An arginine set between a tyrosine and an aspartate is the landmark of this site, on a ParB/Sulfiredoxin domain-containing protein from Erysipelotrichales. The binder was an antibody Fv. All structures were predicted, and the verdicts on binding were computed from them rather than measured.

Target: MRIIKVDISQINYQYRDYDQNLYDSVMRIGFSFPIQLIIKDNKYLCLDGHKRLSVLQDILEKNPQYKRGSQVYVLIKNNDNIRSNDCWRGRNSH

Starting Fv: VH: DVQLQESGPGLVKPSQSLSLTCSVTGYFNKSFYNWNWIRQFPGNKLEWMGYIKVNDVSLYNPSLKNRVSITRDTSKNQFFLKLNSVTAEDTARYYCTRQGRGFDYWGQGTLVTVSA VL: DIVMTQSQKFMSTSVGDRVSITCKASQNLGNDIAWYQQKPGQSPKLLIYSASKRHTGVPDRFTGSGSGTDFTLTINNMKSEDLADYFCQQNEDFYFTFGAGTKLELK

Predicted starting complex, target first:
Amino acid sequence: MRIIKVDISQINYQYRDYDQNLYDSVMRIGFSFPIQLIIKDNKYLCLDGHKRLSVLQDILEKNPQYKRGSQVYVLIKNNDNIRSNDCWRGRNSH
Amino acid sequence: DVQLQESGPGLVKPSQSLSLTCSVTGYFNKSFYNWNWIRQFPGNKLEWMGYIKVNDVSLYNPSLKNRVSITRDTSKNQFFLKLNSVTAEDTARYYCTRQGRGFDYWGQGTLVTVSA
Amino acid sequence: DIVMTQSQKFMSTSVGDRVSITCKASQNLGNDIAWYQQKPGQSPKLLIYSASKRHTGVPDRFTGSGSGTDFTLTINNMKSEDLADYFCQQNEDFYFTFGAGTKLELK
């Protein structure tokens, strides 16, 4: 599993409707977990995190000077065919 | 306020490439919008062809990816469609669009006829 | 590809009627559907996104409903200016697809 920082503009995602609680949470504390991506034909495709990216898009459209910026942590899932998908639950918060 | 206008040749011969320009007035240089090409065939069927972001990130309809490329020139507020190896089945009205929460701004479209 | 089916190609209606246009998806979309209006000689115009959210400037007589695979665009109190083609479009997948359209006509 590999975590890197990627600008939201480099990520292919689908805009998803979201509730105000998610908007408020992202505005206040950012993303709690990395966005999950695959790499296909040299492009980043979002697997998990469409709503959080949609929130960030709307925040940045209203306020380009948003202090957390436009870069997000991502987890790249390409070629990850082993049991690595549950390693995040123990790493966070500590 | 955003306006889009398609331009390019209305007649293309089979086996050649179709090239179109979309000129954008208003706010083009926001990195979050997808700038798309969508075509409408005789009989009204709509087909999404692909998009580009101003930072050169693109995605194409898989049925067309071998023939389609989309590029942009941010200094001129333009993006471009190239479709290679055209046939009569590529005869359509070609629209450029911006995608926000949906395809919220459309050009008027330009008719391209593929004929010998 | 996700197939979007608008089973009625034509619908006859009258001014003042309540009109419902349906769209069926080949797989679950949640609410990731949009609706477009296209008047003769014009480009498509966004009406509804996220199944039920009206785009800015769209009159409130247009409502969207449904989730999953079955979606409806409803026009309450139909007006002559609403005579148009209507298309549904899914954005659940990265590769967008449209329904074939429904044309509203006067009786």
């Amino acid at each position: 599993m590999r975590i890197i920082k990627v600008d939201i503009s480099q990520i292919n995602y689908q805009y998803r409707d979201y509730d105000q609680n998610l908007y408020d949470s992202v505005m206040r504390i950012g993303f709690s977990f990395p966005i999950q991506l695959i790499i296909k034909d040299n492009k980043y495709l979002c697997l998990d995190g469409h709503k959080r990216l949609s929130v960030l898009q709307d925040i940045l459209e209203k306020n380009p000077q948003y202090k957390r910026g436009s870069q997000v942590y991502v987890l790249i899932k390409n070629n990850d065919n082993i049991r690595s998908n549950d390693c995040w639950r123990g790493r966070n918060s500590h | 306020d955003v306006q889009l206008q398609e331009s390019g040749p209305g007649l293309v011969k089979p086996s050649q490439s179709l090239s179109l320009t979309c000129s954008v007035t208003g706010y083009f240089n926001k990195s979050f919008y997808n700038w798309n090409w969508i075509r409408q065939f005789p009989g009204n069927k709509l087909e999404w062809m692909g998009y580009i972001k101003v930072n050169d990130v693109s995605l194409y309809n898989p049925s067309l990816k071998n023939r389609v490329s989309i590029t942009r020139d941010t200094s001129k507020n333009q993006f471009f469609l190239k479709l290679n190896s055209v046939t009569a089945e590529d005869t359509a009205r070609y629209y450029c669009t911006r995608q926000g929460r949906g395809f919220d701004y459309w050009g008027q479209g330009t008719l391209v006829t593929v004929s010998a | 590809d996700i197939v979007m089916t608008q089973s009625q190609k034509f619908m006859s209606t009258s001014v003042g009627d309540r009109v419902s246009i349906t769209c069926k998806a080949s797989q679950n979309l949640g609410n990731d559907i949009a609706w477009y209006q296209q008047k003769p000689g014009q480009s498509p115009k966004l009406l509804i996104y996220s199944a039920s959210k009206r785009h800015t400037g769209v009159p409130d007589r247009f409502t969207g409903s449904g989730s999953g695979t079955d979606f409806t665009l409803t026009i309450n109190n139909m007006k002559s200016e609403d005579l148009a083609d209507y298309f549904c479009q899914q954005n659940e997948d990265f590769y967008f697809t449209f329904g074939a359209g429904t044309k509203l006509e006067l009786k």

H: and L: mark heavy and light chain residues, numbered sequentially along each chain, and unprefixed residues are the target's. The arginine, R16, belongs to a loop running from I11 to D17. Nearby lie helical residues I8 to Q10 and Q57 to E61, and a strand carrying K43 and L45. Each candidate was built on the working design, the best so far, and compared with it.

L:E92Y, in CDR-L3, ranked higher and became the working design. Glutamate and tyrosine both hydrogen-bonded to R16 through their backbone, which any side chain might allow, so the contacts left the gain unexplained.

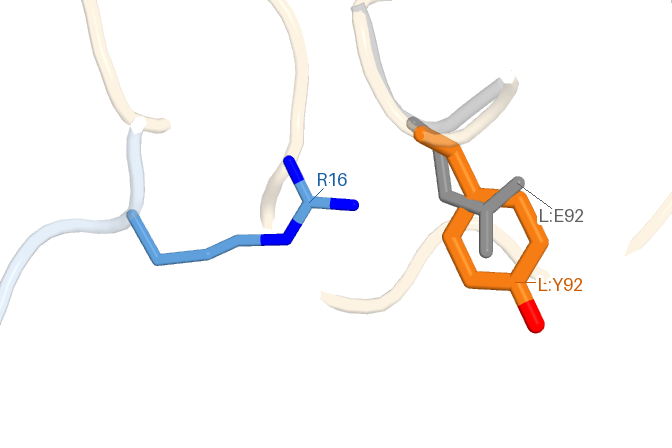
L:E92Y beside R16, with the old side chain in gray, the new one in orange and target residues in blue. In every panel, a dashed line is a polar contact in that particular model; the discussion ignores those that don't recur across predictions.

H:Y33V, in CDR-H1, left the ranking about the same and was not kept. The tyrosine had rested against E61 and hydrogen-bonded to it, whereas the short, nonpolar valine made no lasting contact. That bond apparently contributed little.

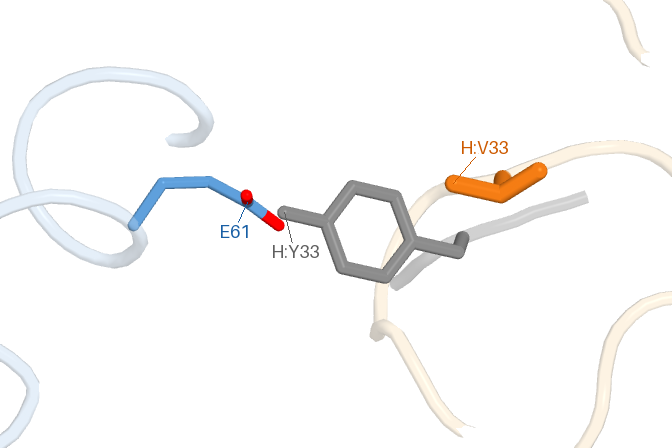
H:Y33V with target residue E61.

H:Y51T/H:R101M was predicted to destabilize the complex and was dropped. In CDR-H2, threonine lost the tyrosine's hydrogen bond to N12. In CDR-H3, methionine lay against Y15, R16 and D17, but could not reproduce the arginine's hydrogen bond to Y15 or its salt bridge with D58. Trading polar partners for nonpolar contact was a plausible cost, though either mutation could have been responsible.

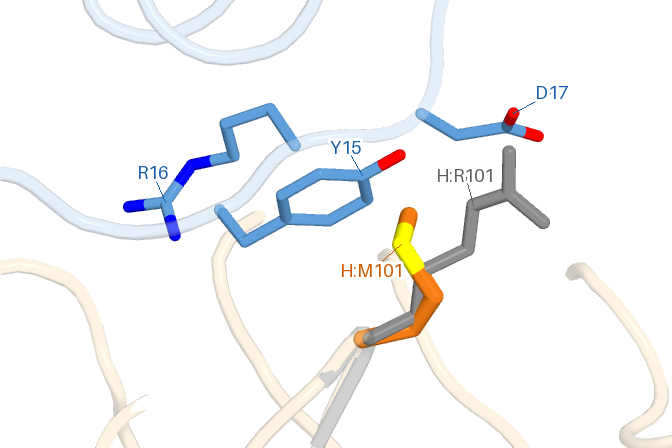
H:R101M with Y15, R16 and D17, the old binder superimposed on the new pose.

With H:S58E/L:D32E the ranking hardly moved, and the working design stood. H:E58 retained the backbone hydrogen bond to K43 and replaced serine's other hydrogen bond with a salt bridge. L:E32, in CDR-L1, paired with R16 as the aspartate had. An added charge pair brought no net benefit, perhaps because water competes well for such groups.

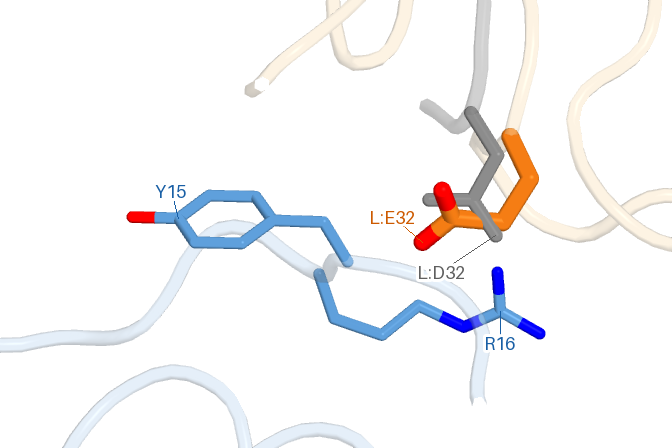
L:D32E with Y15 and R16.

H:Y33P/L:F94Q ranked far lower and was discarded. The model could not place this Fv with confidence, so no new contacts could be read. L:F94 had nestled against N12, Y13, Q14 and L45, a surface that probably suits a broad ring better than a flexible amide. Since valine had been tolerated at H:33, losing the E61 contact seemed an insufficient explanation, but proline could also have distorted CDR-H1.

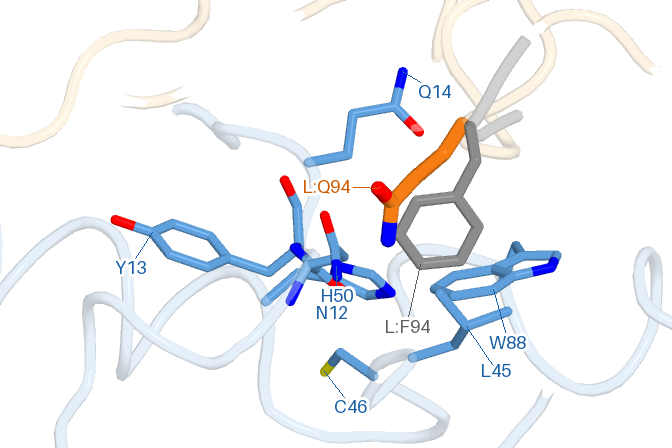
L:F94Q with N12, Y13, Q14, L45, C46, H50 and W88.

H:S31N/H:V57N was predicted to stabilize the complex by a large margin, and both mutations were carried forward. H:31 only grazed S9, before and after. At H:57, in CDR-H2, valine had simply leaned on Q10. Asparagine kept that contact and added hydrogen bonds to N12 and the S9 backbone, as suits an amide that can both donate and accept. H:L59 also settled against N12, K43 and L45, while H:N55 let go of S9. The contacts pointed to H:N57, although it was not tested alone.

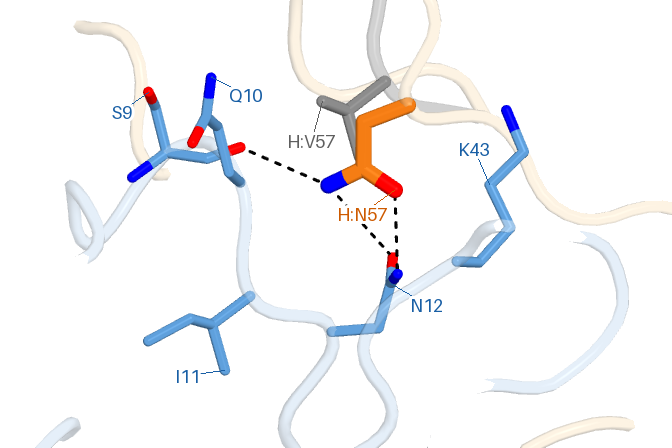
H:V57N with S9, Q10, I11, N12 and K43.

H:G100K/L:D32Q ranked higher and became the new working design. Glycine in CDR-H3 had scarcely reached Y15, whereas lysine lay against it and took over the D58 salt bridge from H:R101. Its hydrocarbon stem and charged tip seemed well matched to an aromatic ring near an acid. L:Q32 stayed against R16, with a hydrogen bond replacing the salt bridge, and the L:Y92 backbone gained a bond to Q14. The pair shared the credit, but R16 evidently did not require an acid at L:32.

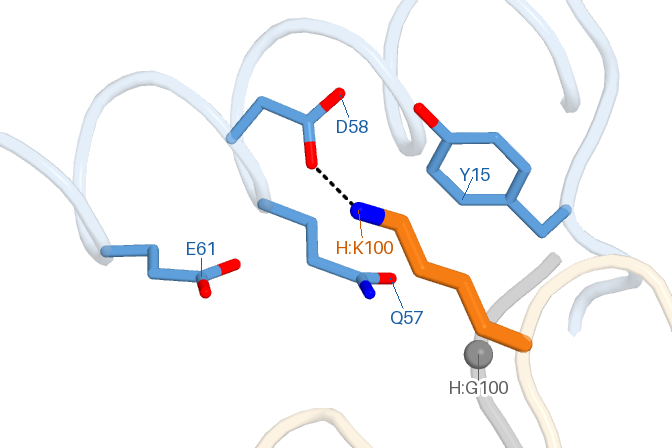
H:G100K with Y15, Q57, D58 and E61.

H:K53H, in CDR-H2, ranked lower and was set aside. The lysine had brushed S9, I11, N12 and Y13, while histidine brushed only S9. Backbone hydrogen bonds vanished elsewhere, from H:D56 to K43 and from L:Y92 and L:D93 to Q14. The shorter, stiffer side chain may have altered how both chains sat on the target.

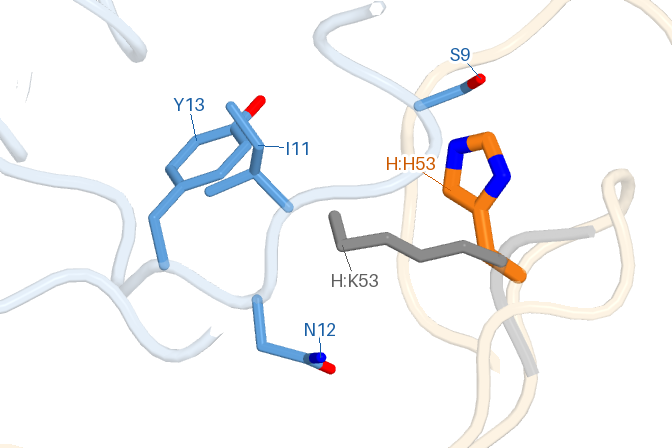
H:K53H with S9, I11, N12 and Y13.

A large destabilization was predicted for H:L59G/L:N91D, which was rejected. Glycine gave up leucine's packing on N12, K43 and L45, leaving only a faint touch on K43. L:D91 gained a backbone hydrogen bond to Q14, but the pose shifted, parting H:N57 from Q10 and breaking the bond from L:Q32 to R16. Removing the leucine's nonpolar bulk was a likely cause, though the new charge at L:91 could have contributed.

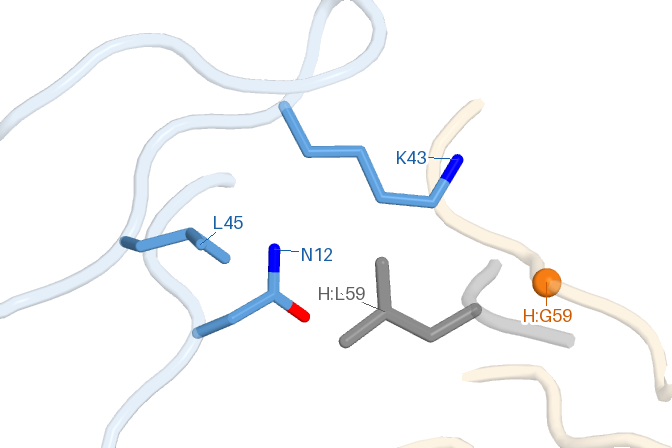
H:L59G with N12, K43 and L45.

H:K30R/H:Y51R ranked about level with the working design and was not adopted. H:R30 hydrogen-bonded to the E61 backbone, where lysine had rested against that residue. H:R51 preserved the hydrogen bond to N12 without the tyrosine's packing. This suggested that H:51 could do without a ring if a long polar side chain still reached N12.

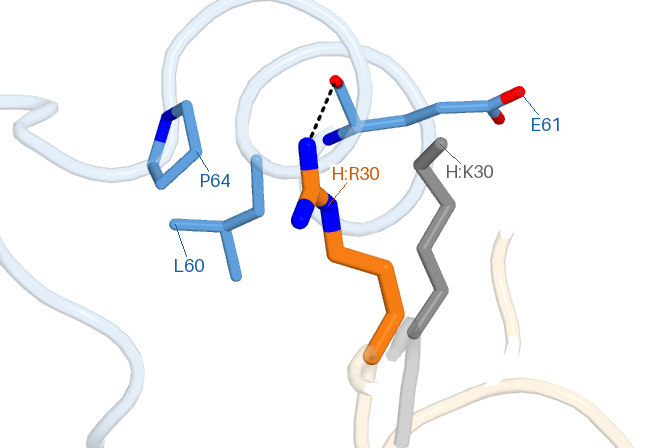
H:K30R with L60, E61 and P64.

H:R101T made no appreciable difference to predicted stability, so arginine stayed. Threonine still touched Y15 but lost the hydrogen bond to it, along with the salt bridge that arginine was by then making with D17. The arginine may have been dispensable because H:K100 now covered Y15 and D58, a backup the earlier methionine candidate had lacked.

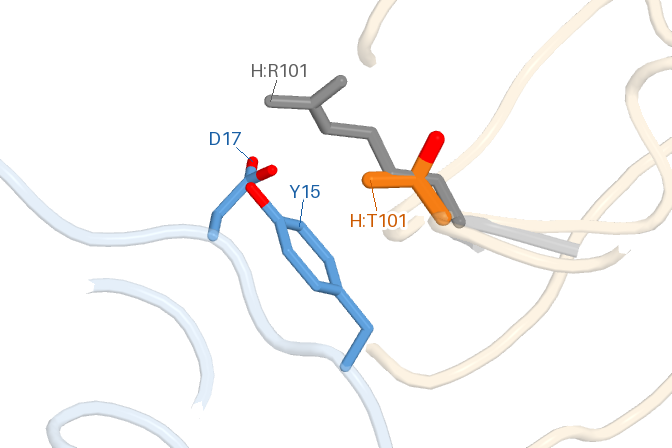
H:R101T with Y15 and D17.

L:Y95H also ranked about the same and was left out. The tyrosine had only skimmed K40, and histidine found no consistent partner, as might be expected at the rim of an interface.

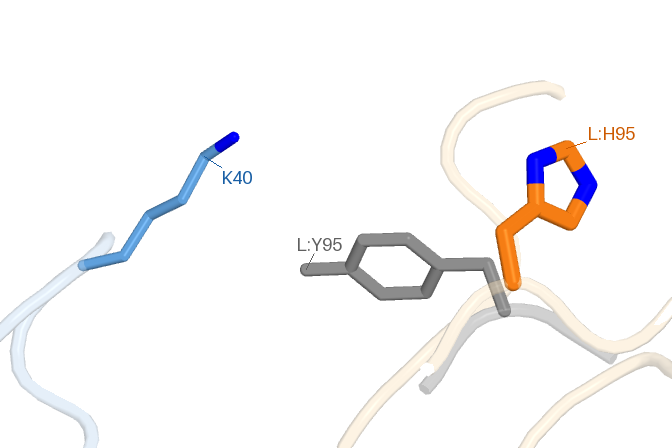
L:Y95H with K40.

For H:N31Y, predicted stability was essentially unchanged, and asparagine remained. The larger ring made fuller contact with S9, and the neighboring H:F32 gained a backbone hydrogen bond to Q57. Neither paid off, which hinted that H:31 was permissive and that H:N57 had mattered more in their earlier pairing.

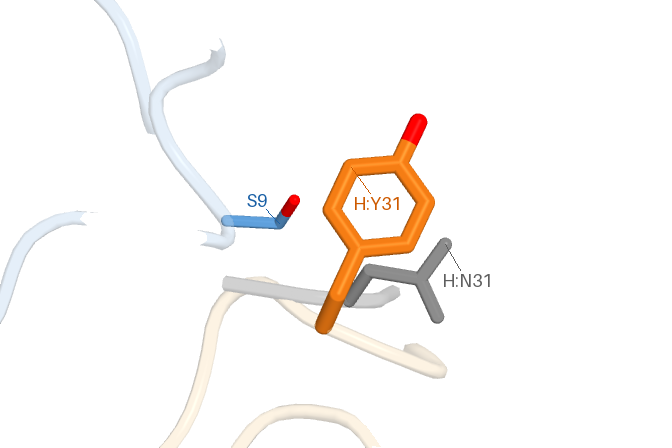
H:N31Y with S9.

H:N34Y/H:N57S ranked far lower and went no further. H:Y34 reached the Y13 backbone with a hydrogen bond, where asparagine had hardly made contact. H:S57, however, lost the bonds to S9 and N12 and the packing on Q10, and H:L59 came away from N12 and K43. Serine was probably too short to bridge these residues, although crowding by the new tyrosine could not be excluded.

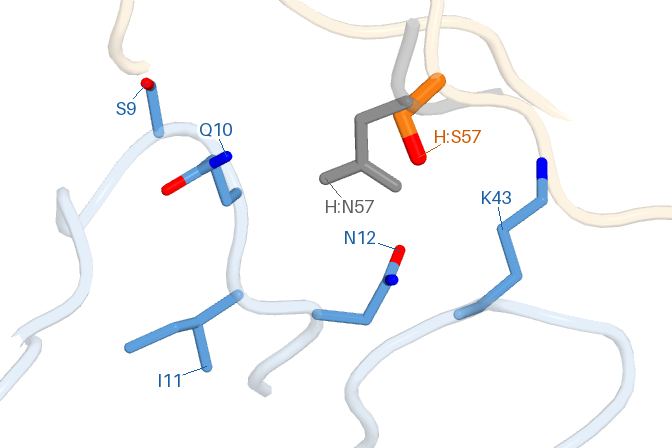
H:N57S with S9, Q10, I11, N12 and K43.

H:V54Y was predicted to destabilize the complex and was not retained. Valine had sat against S9, but the tyrosine held no steady contact. H:N55 picked up S9 instead, the backbone bond to K43 passed from H:D56 to H:S58, and H:L59 lost N12 and K43. The bulky ring seemed to have pushed CDR-H2 into a less favorable arrangement.

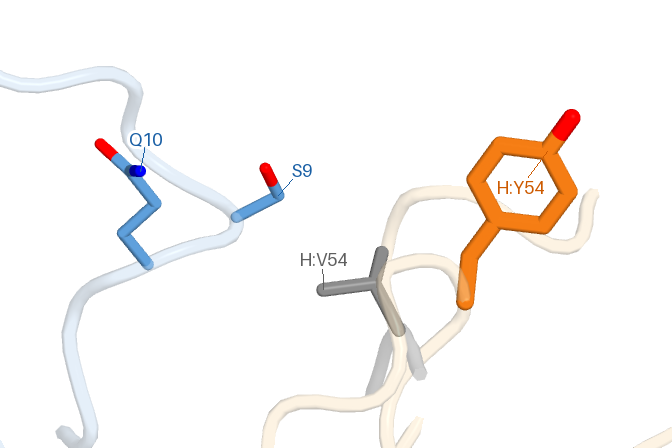
H:V54Y with S9 and Q10.

L:F94Y neither rose nor fell appreciably in rank, so phenylalanine stayed. Tyrosine preserved the packing on N12, Y13, Q14, L45 and W88 and added hydrogen bonds to the backbone of N12 and C46. The ring appeared to be what counted, with the hydroxyl's bonds perhaps only repaying the cost of removing it from water.

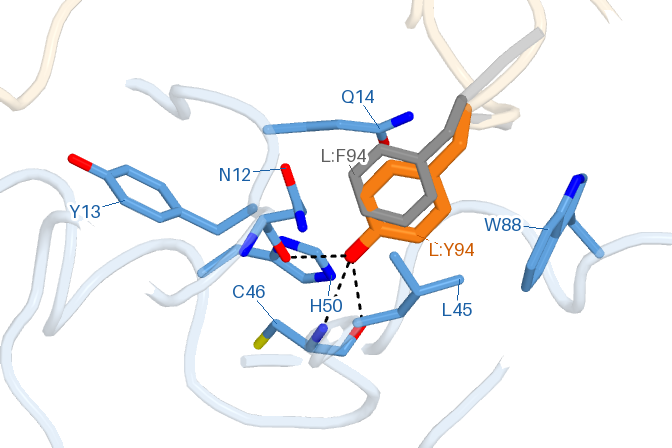
L:F94Y with N12, Y13, Q14, L45, C46, H50 and W88.

The best design overall carried H:S31N/H:V57N/H:G100K/L:D32Q/L:E92Y. It ranked far higher than the start, and its interface was predicted with confidence.

Final Fv: VH: DVQLQESGPGLVKPSQSLSLTCSVTGYFNKNFYNWNWIRQFPGNKLEWMGYIKVNDNSLYNPSLKNRVSITRDTSKNQFFLKLNSVTAEDTARYYCTRQKRGFDYWGQGTLVTVSA VL: DIVMTQSQKFMSTSVGDRVSITCKASQNLGNQIAWYQQKPGQSPKLLIYSASKRHTGVPDRFTGSGSGTDFTLTINNMKSEDLADYFCQQNYDFYFTFGAGTKLELK

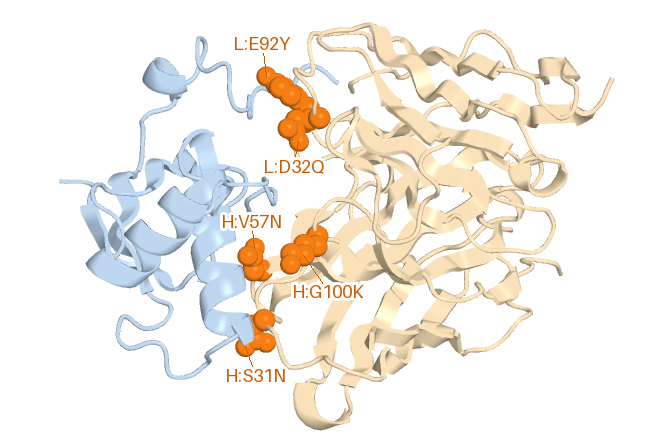
The whole final complex, with the target in pale blue, the binder in pale orange and the side chains that differ from the start as orange spheres.

For this target, the predictions favored a closely fitted CDR-H2 along S9 to N12: a compact residue at H:54, an asparagine at H:57 bridging S9 and N12, and a leucine at H:59 against K43 and L45. They also favored lysine over histidine at H:53, and a long hydrogen-bonding side chain at H:51. An aromatic ring at L:94, phenylalanine or tyrosine, suited the surface between the loop, L45 and W88. H:F32 covered I8, Q57 and L60, but was never varied.

Around the landmark arginine, the preferred combination was a lysine at H:100 spanning Y15 and D58, a polar partner for R16 at L:32, and tyrosine rather than glutamate at L:92, with the CDR-L3 backbone bonding to Q14. Several supporting results came from paired mutations, so individual roles remained inferences.

The changes to avoid, on these predictions, were bulk at H:54, histidine at H:53, and the pairs that shortened H:57, emptied H:59, removed the polar reach of both H:51 and H:101, or put proline at H:33 while taking the ring from L:94. Substitutions at H:30, H:31, H:58 and L:95 made little difference, and an extra hydrogen bond or salt bridge was no guarantee of better predicted binding.